Biochemist: The target is DinI, from Pasteurellaceae, possibly just one domain of it. Its sequence is: MTATIDIRIANMQKMEENKFARMMEIVEQRVGEEFPQTIVRVRKSSSISDINVFGLGKEGKKTVAEFMESLFEEGSAFDELNDEYY

The starting design is a 94-residue minibinder: DNFTPAELEKLRKKAEKELNKLAAKINKKLLKVKTLKQLRKFVKKVLKIIRKYLKIADKQSPSQKSVLEDVVEKFRYGVLVIMVVFLILIIMNN

Predicted complex (target, then binder):
């Protein structure tokens, strides 16, 4: 059984469509890099943002959530990308 | 424990209403966040609130705890996605 991570993102910022699509590509890329054996689907939502995880066992959602929380820690990959002035 | 399905559904709806209001407040406050440092501080605050609600749920009866944990976890996932969106926006535009 192939595991799936389904992420829905509401465009609450009213981003221009090309920018929103690029943002969704970045999310898909980063999640896919961490979970390479999964099918990652990122879709626009008309209402709410959420995460649904299938095929990673009972702890699958927790694992994905912990990865997302780690993106905000100091010394993360995003911290290094944003650190032009440090 | 002795809670009926109807009582548990009422608890779930009440908790959902409370957390949906909080999610709206979080979305509004995120519009004021402009830097990675500000976002990191805000995320820590949101995660503390989530831990607080999970501690409250842990003090309830087993059936109530299960309902409350489910509602809080759905809230956690929704706000995490939104905060990641803002992380990417800061990086893309700055």
């Amino acid at each position: 059984m192939t595991a799936t991570i389904d992420i829905r993102i509401a465009n609450m910022q009213k981003m221009e469509e090309n920018k929103f699509a690029r943002m969704m590509e970045i999310v898909e890329q980063r999640v896919g890099e961490e979970f390479p054996q999964t099918i990652v689907r990122v879709r626009k939502s008309s209402s709410i943002s959420d995460i649904n995880v299938f095929g990673l066992g009972k702890e699958g959602k927790k694992t994905v959530a912990e990865f997302m929380e780690s993106l905000f820690e100091e010394g993360s990959a995003f911290d290094e990308l944003n650190d032009e002035y440090y | 424990d002795n809670f009926t399905p109807a009582e548990l559904e009422k608890l779930r709806k009440k908790a959902e209403k409370e957390l949906n209001k909080l999610a709206a407040k979080i979305n509004k406050k995120l519009l004021k966040v402009k830097t990675l440092k500000q976002l990191r501080k805000f995320v820590k605050k949101v995660l503390k609130i989530i831990r607080k609600y999970l501690k409250i749920a842990d003090k309830q009866s087993p059936s109530q705890k299960s309902v409350l944990e489910d509602v809080v976890e759905k809230f956690r996932y929704g706000v995490l996605v939104i905060m990641v969106v803002f992380l990417i926006l800061i990086i893309m535009n700055n």

Where does it sit on DinI?

Structural biologist: Against a surface of strands and helices. The target's strands contribute Ile7, Ile9 and Ile51, its helices Met23, Lys61, Met68 and Phe72, and its loops Met12, Gln13 and Ser49. The binder's third helix makes most of the contacts. All structures here are modelled, and the effects on binding are estimates that no experiment has tested.

Biochemist: Is binding lower or higher with glutamine in place of the binder's Ile82?

Structural biologist: Higher, by prediction. On the third helix, isoleucine only grazes the target's Ser49. Glutamine hydrogen-bonds to that serine and to the backbone of target Ala10, and rests against target Met12. An amide seems better suited to these polar loop groups. This variant becomes the running best.

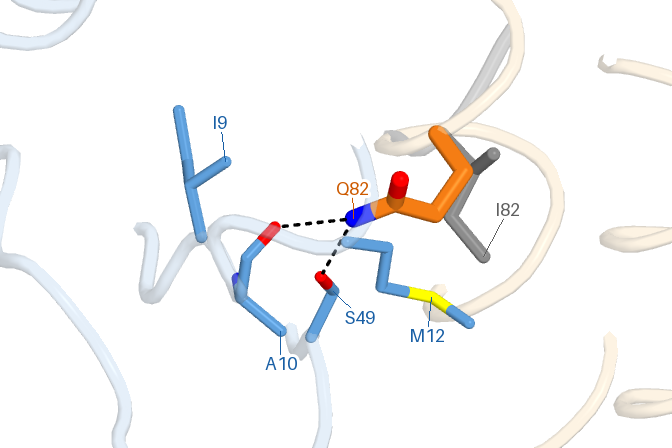
Glutamine (orange) in place of Ile82 (gray), with target Ile9, Ala10, Met12 and Ser49 in blue. Each close-up shows one of several predicted models, with close polar atoms joined by dashes; the text counts only contacts that most of the models share.

Biochemist: Characterise the effect of asparagine in place of Val81, together with valine in place of Gln82.

Structural biologist: Very unfavourable: predicted binding suffers greatly. Val81 had nestled against the target's Ile7, Ile9, Ser49 and Ile51. The variant cannot be placed reliably, so its contacts are unknown. Burying an amide among hydrocarbons and removing Gln82's hydrogen bonds could both hurt, but their shares cannot be separated. Neither substitution is kept.

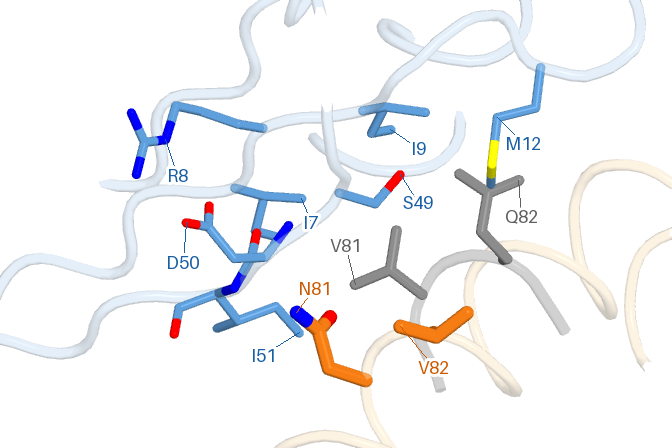
Asparagine in place of Val81 and valine in place of Gln82, with target Ile7, Ile9, Met12, Ser49 and Ile51.

Biochemist: Explain what tyrosine in place of Leu54 does.

Structural biologist: It leaves predicted binding about unchanged. Neither side chain at this second-helix position keeps hold of the target. Elsewhere, binder Arg40 gains a salt bridge to target Glu74, and binder Tyr77 a hydrogen bond to the backbone of target Lys61, without evident benefit. Leucine stays.

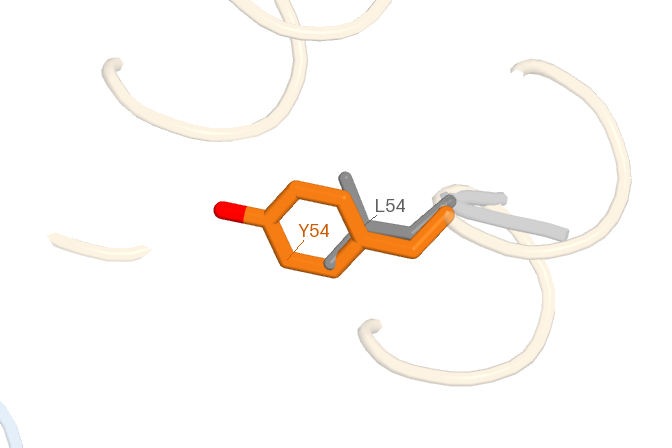
Tyrosine in place of Leu54, with no target residue near enough to draw.

Biochemist: Does binding go up or down with glutamine in place of Asn27?

Structural biologist: Neither; it is computed to be essentially the same. This first-helix position leans on the target's Met12 with either amide, so the extra length apparently adds little. Asparagine stays.

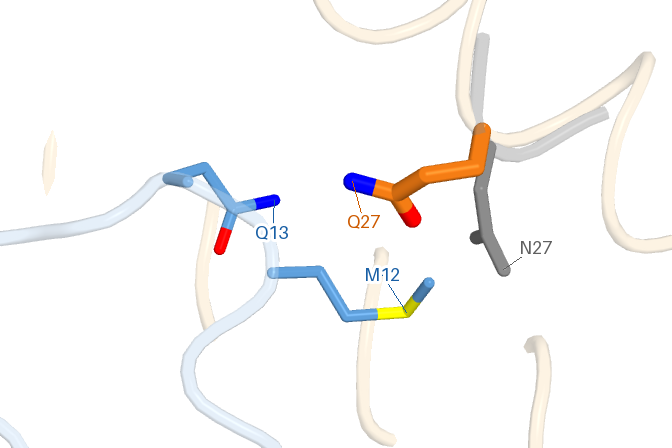
Glutamine in place of Asn27, with target Met12 and Gln13.

Biochemist: How would you characterise histidine in place of Val84, plus tyrosine in place of Phe86?

Structural biologist: Unfavourable: modelled binding suffers. Both lie on the third helix. Val84 touches the target's Met68, Leu71 and Phe72, whereas histidine loses Phe72. Position 86 meets target Gln13 either way. Binder Leu80 also loses target Met68, and binder Asn93 its hydrogen bond to target Lys19. A polar ring may fit that hydrophobic patch poorly, though the tyrosine could contribute. Both are dropped.

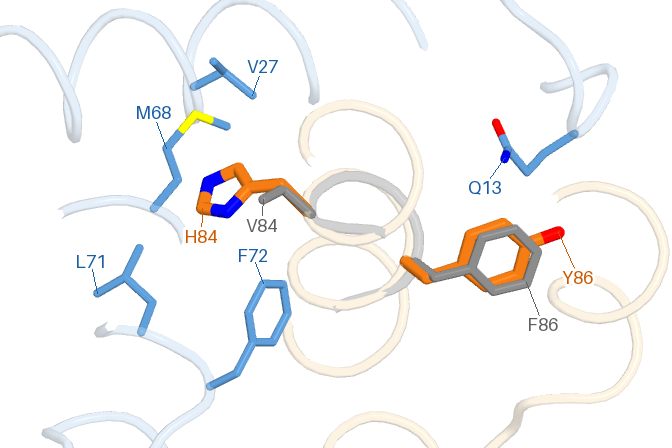
Histidine in place of Val84 and tyrosine in place of Phe86, with target Gln13, Met68, Leu71 and Phe72.

Biochemist: What do tryptophan in place of Arg40 and isoleucine in place of Met83 do together?

Structural biologist: They severely impair predicted binding. From the second helix, Arg40 had hydrogen-bonded to the backbone of target Phe72 and touched target Glu74, while Met83 met the same phenylalanine from the third. No dependable arrangement emerges for the variant. A bulky ring and a branched side chain might disrupt the fit around Phe72, but neither can be singled out. The running best stands.

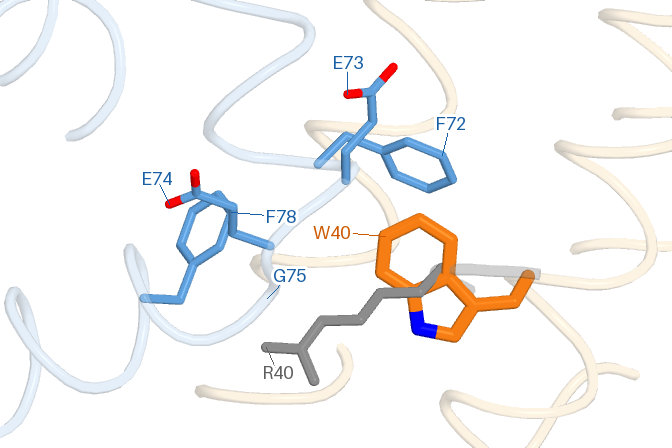
Tryptophan in place of Arg40, with target Phe72, Glu73, Glu74 and Phe78.

Biochemist: Is binding lower or higher with glutamate in place of Leu89?

Structural biologist: Neither; the prediction is much the same. Leucine, late in the third helix, lies against the target's Gln13 and Met15. Glutamate keeps the methionine contact and hydrogen-bonds to the glutamine, perhaps trading some hydrophobic contact for a polar one. It is not carried forward.

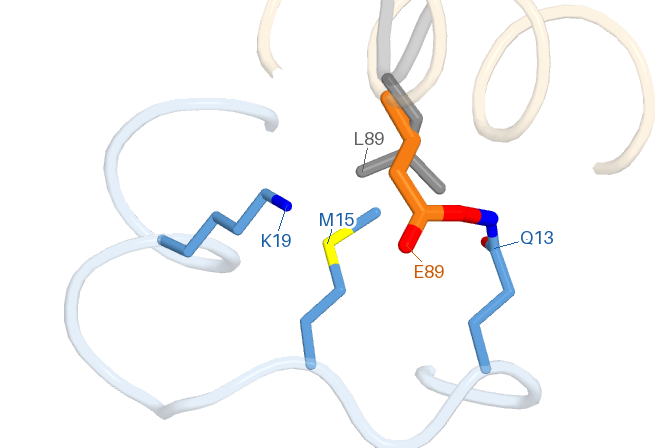
Glutamate in place of Leu89, with target Gln13, Met15 and Lys19.

Biochemist: Characterise the effect of leucine in place of Tyr77.

Structural biologist: Favourable: predicted binding improves. Leucine keeps tyrosine's contacts with the target's Ile51, Lys61 and Ala65, and adds Val64. Along the same third helix, binder Asp70 gains a salt bridge to Lys61, binder Glu73 touches that lysine, and binder Arg76 reaches Ala65. The smaller side chain may let the helix settle more snugly. This is the new running best.

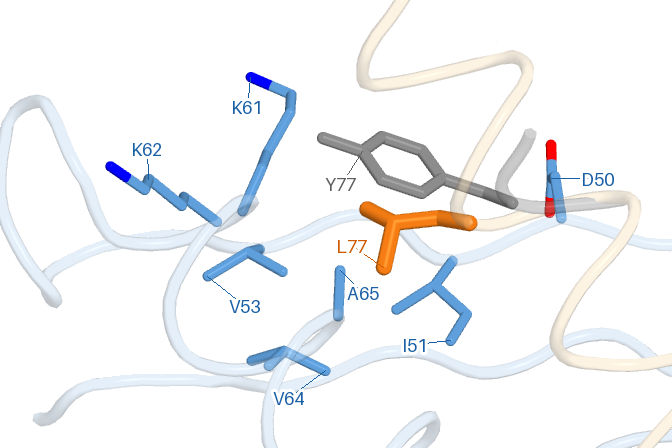
Leucine in place of Tyr77, with target Ile51, Lys61, Val64 and Ala65.

Biochemist: On that background, what does tyrosine in place of Leu54 do?

Structural biologist: It again leaves computed binding essentially unchanged, and neither residue makes a lasting target contact. Binder Asp70's salt bridge and Leu77's contact with target Val64 disappear, suggesting that neither is decisive. Leu54 remains.

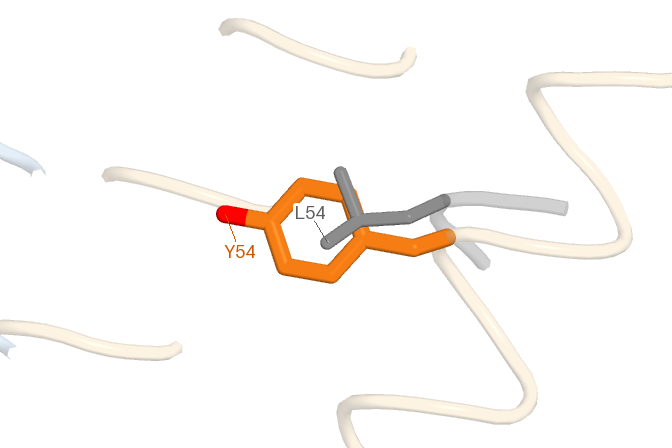
Tyrosine in place of Leu54, with the target too distant to be drawn.

Biochemist: Is binding weaker or stronger with tyrosine in place of Asn27?

Structural biologist: Neither; it is expected to be about the same. The ring rests on the target's Met12 as asparagine does, while binder Glu73 slips off target Lys61. Position 27 seems tolerant of size, and the running best is unchanged.

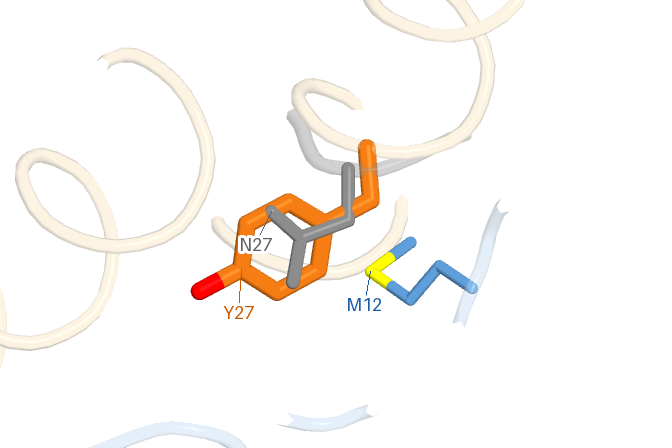
Tyrosine in place of Asn27, with target Met12.

Biochemist: What is the effect of arginine in place of Leu77?

Structural biologist: Neutral: predicted binding is practically unaltered. Arginine forms a salt bridge with the target's Asp50 and a hydrogen bond to its Ile51 backbone. However, it gives up target Val64 and Ala65 and brings positive charge near target Lys61. The contacts that binder Asp70, Glu73 and Arg76 had gained also go. Gains and losses plausibly cancel, and leucine stays.

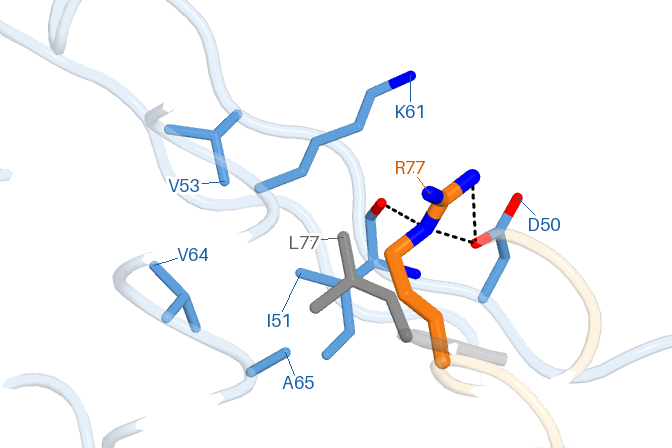
Arginine in place of Leu77, with target Asp50, Ile51, Lys61, Val64 and Ala65.

Biochemist: Explain what glutamine in place of Val81 does.

Structural biologist: It greatly impairs modelled binding. Glutamine hydrogen-bonds to the backbones of the target's Arg8 and Asp50, but loses valine's contact with target Ile9. Binder Gln82 also loses its bond to target Ala10. The new bonds probably fail to repay the cost of stripping water from an amide in a hydrophobic pocket. The substitution is discarded.

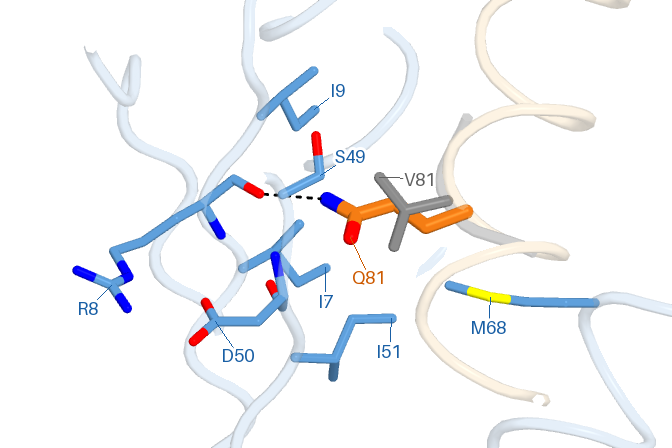
Glutamine in place of Val81, with target Ile7, Arg8, Ile9, Asp50 and Ile51.

Biochemist: Is binding lower or higher with glutamine in place of Lys74 and leucine in place of Val81?

Structural biologist: Higher, as predicted for the pair. On the third helix, Lys74 lay against the target's Lys61; glutamine hydrogen-bonds to that lysine and to the backbone of target Ile51. Leucine keeps valine's contacts and adds target Asp50 and Met68, although binder Gln82 loses its bond to target Ala10. Removing a like charge and filling the pocket could each help, but neither is isolated. Both enter the running best.

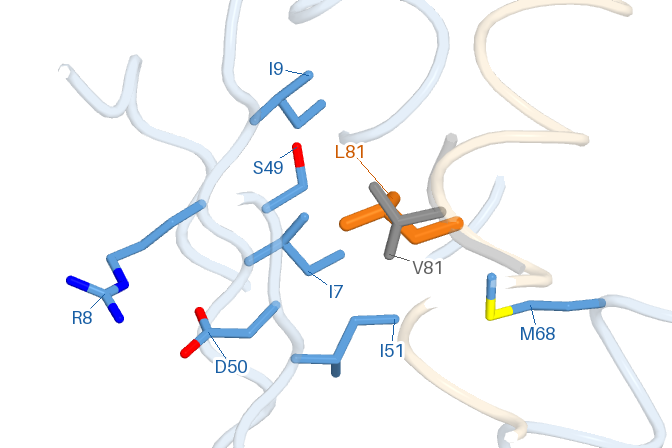
Leucine in place of Val81, with target Ile7, Ile9, Asp50, Ile51 and Met68.

Biochemist: Characterise the effect of valine in place of Phe86.

Structural biologist: Favourable: computed binding improves. Both side chains touch the target's Gln13, so that contact does not explain it. Binder Gln82 gains a hydrogen bond to Gln13, possibly because removing the ring makes room, while binder Met92 loses target Ile26. Valine joins the running best.

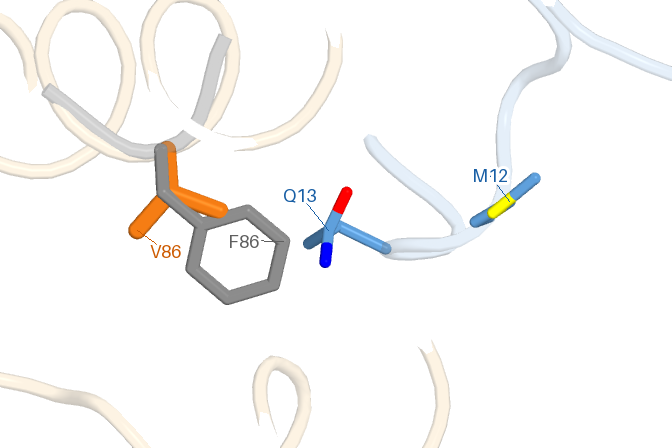
Valine in place of Phe86, with target Met12 and Gln13.

Biochemist: What does aspartate in place of the binder's Glu73 do?

Structural biologist: It leaves predicted binding about where it was. Glutamate touches the target's Lys61 and Lys62, and the shorter aspartate reaches only Lys61. The negative charge is preserved, and the extra reach seems dispensable. Glutamate stays.

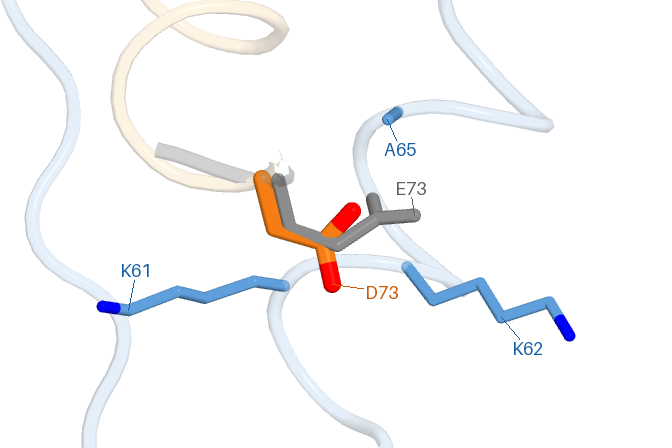
Aspartate in place of binder Glu73, with target Lys61, Lys62 and Ala65.

Biochemist: Is binding lower or higher with phenylalanine in place of Val85?

Structural biologist: Lower, by prediction. This third-helix valine sits against the target's Ile9 and Met23. Phenylalanine keeps those and adds target Met15, Phe20, Met24 and Val27, while binder Val86 loses target Gln13. More contact need not mean a better fit: the ring may crowd the site and displace its neighbour. Valine is retained.

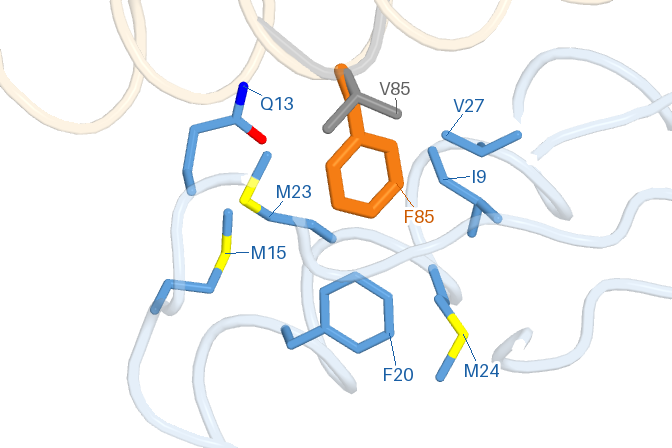
Phenylalanine in place of Val85, with target Ile9, Met15, Phe20, Met23, Met24 and Val27.

Biochemist: Which design ranks best overall?

Structural biologist: The one carrying Gln74, Leu77, Leu81, Gln82 and Val86. It is predicted to bind far better than the start, with a confidently modelled interface. Its sequence is: DNFTPAELEKLRKKAEKELNKLAAKINKKLLKVKTLKQLRKFVKKVLKIIRKYLKIADKQSPSQKSVLEDVVEQFRLGVLLQMVVVLILIIMNN

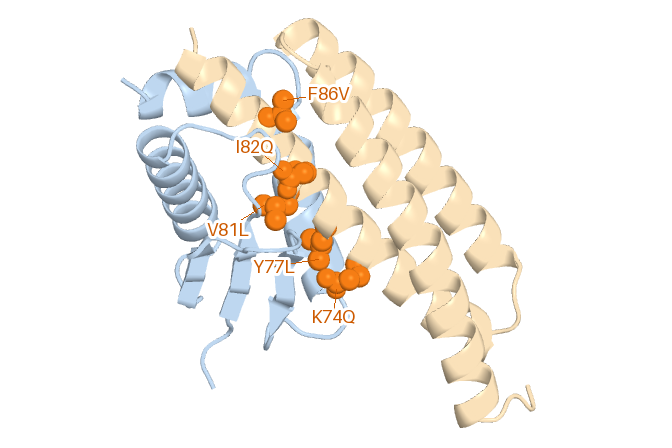
The final complex, with the target pale blue, the binder pale orange and side chains that differ from the start as orange spheres.

Biochemist: So what does this target want from a binder?

Structural biologist: The predictions favour a helix with a hydrophobic face of moderately sized side chains. That means leucine at binder position 77, leucine at 81 against the target's strand isoleucines, and valines at 84 and 85. Binder Leu80, Met83, Leu87, Ile88 and Met92 extend that face, while binder Arg40 holds the backbone of target Phe72.

At the edges, they favour hydrogen-bonding glutamine at binder position 82, a small valine at 86, and glutamine at 74, seen only alongside Leu81. Binder positions 27, 54, 73 and 89 are indifferent to the substitutions tried.

They argue against an amide at binder position 81 or a bulky ring at 85, even where these add contacts. Histidine at 84 with tyrosine at 86, and tryptophan at 40 with isoleucine at 83, are combinations to avoid.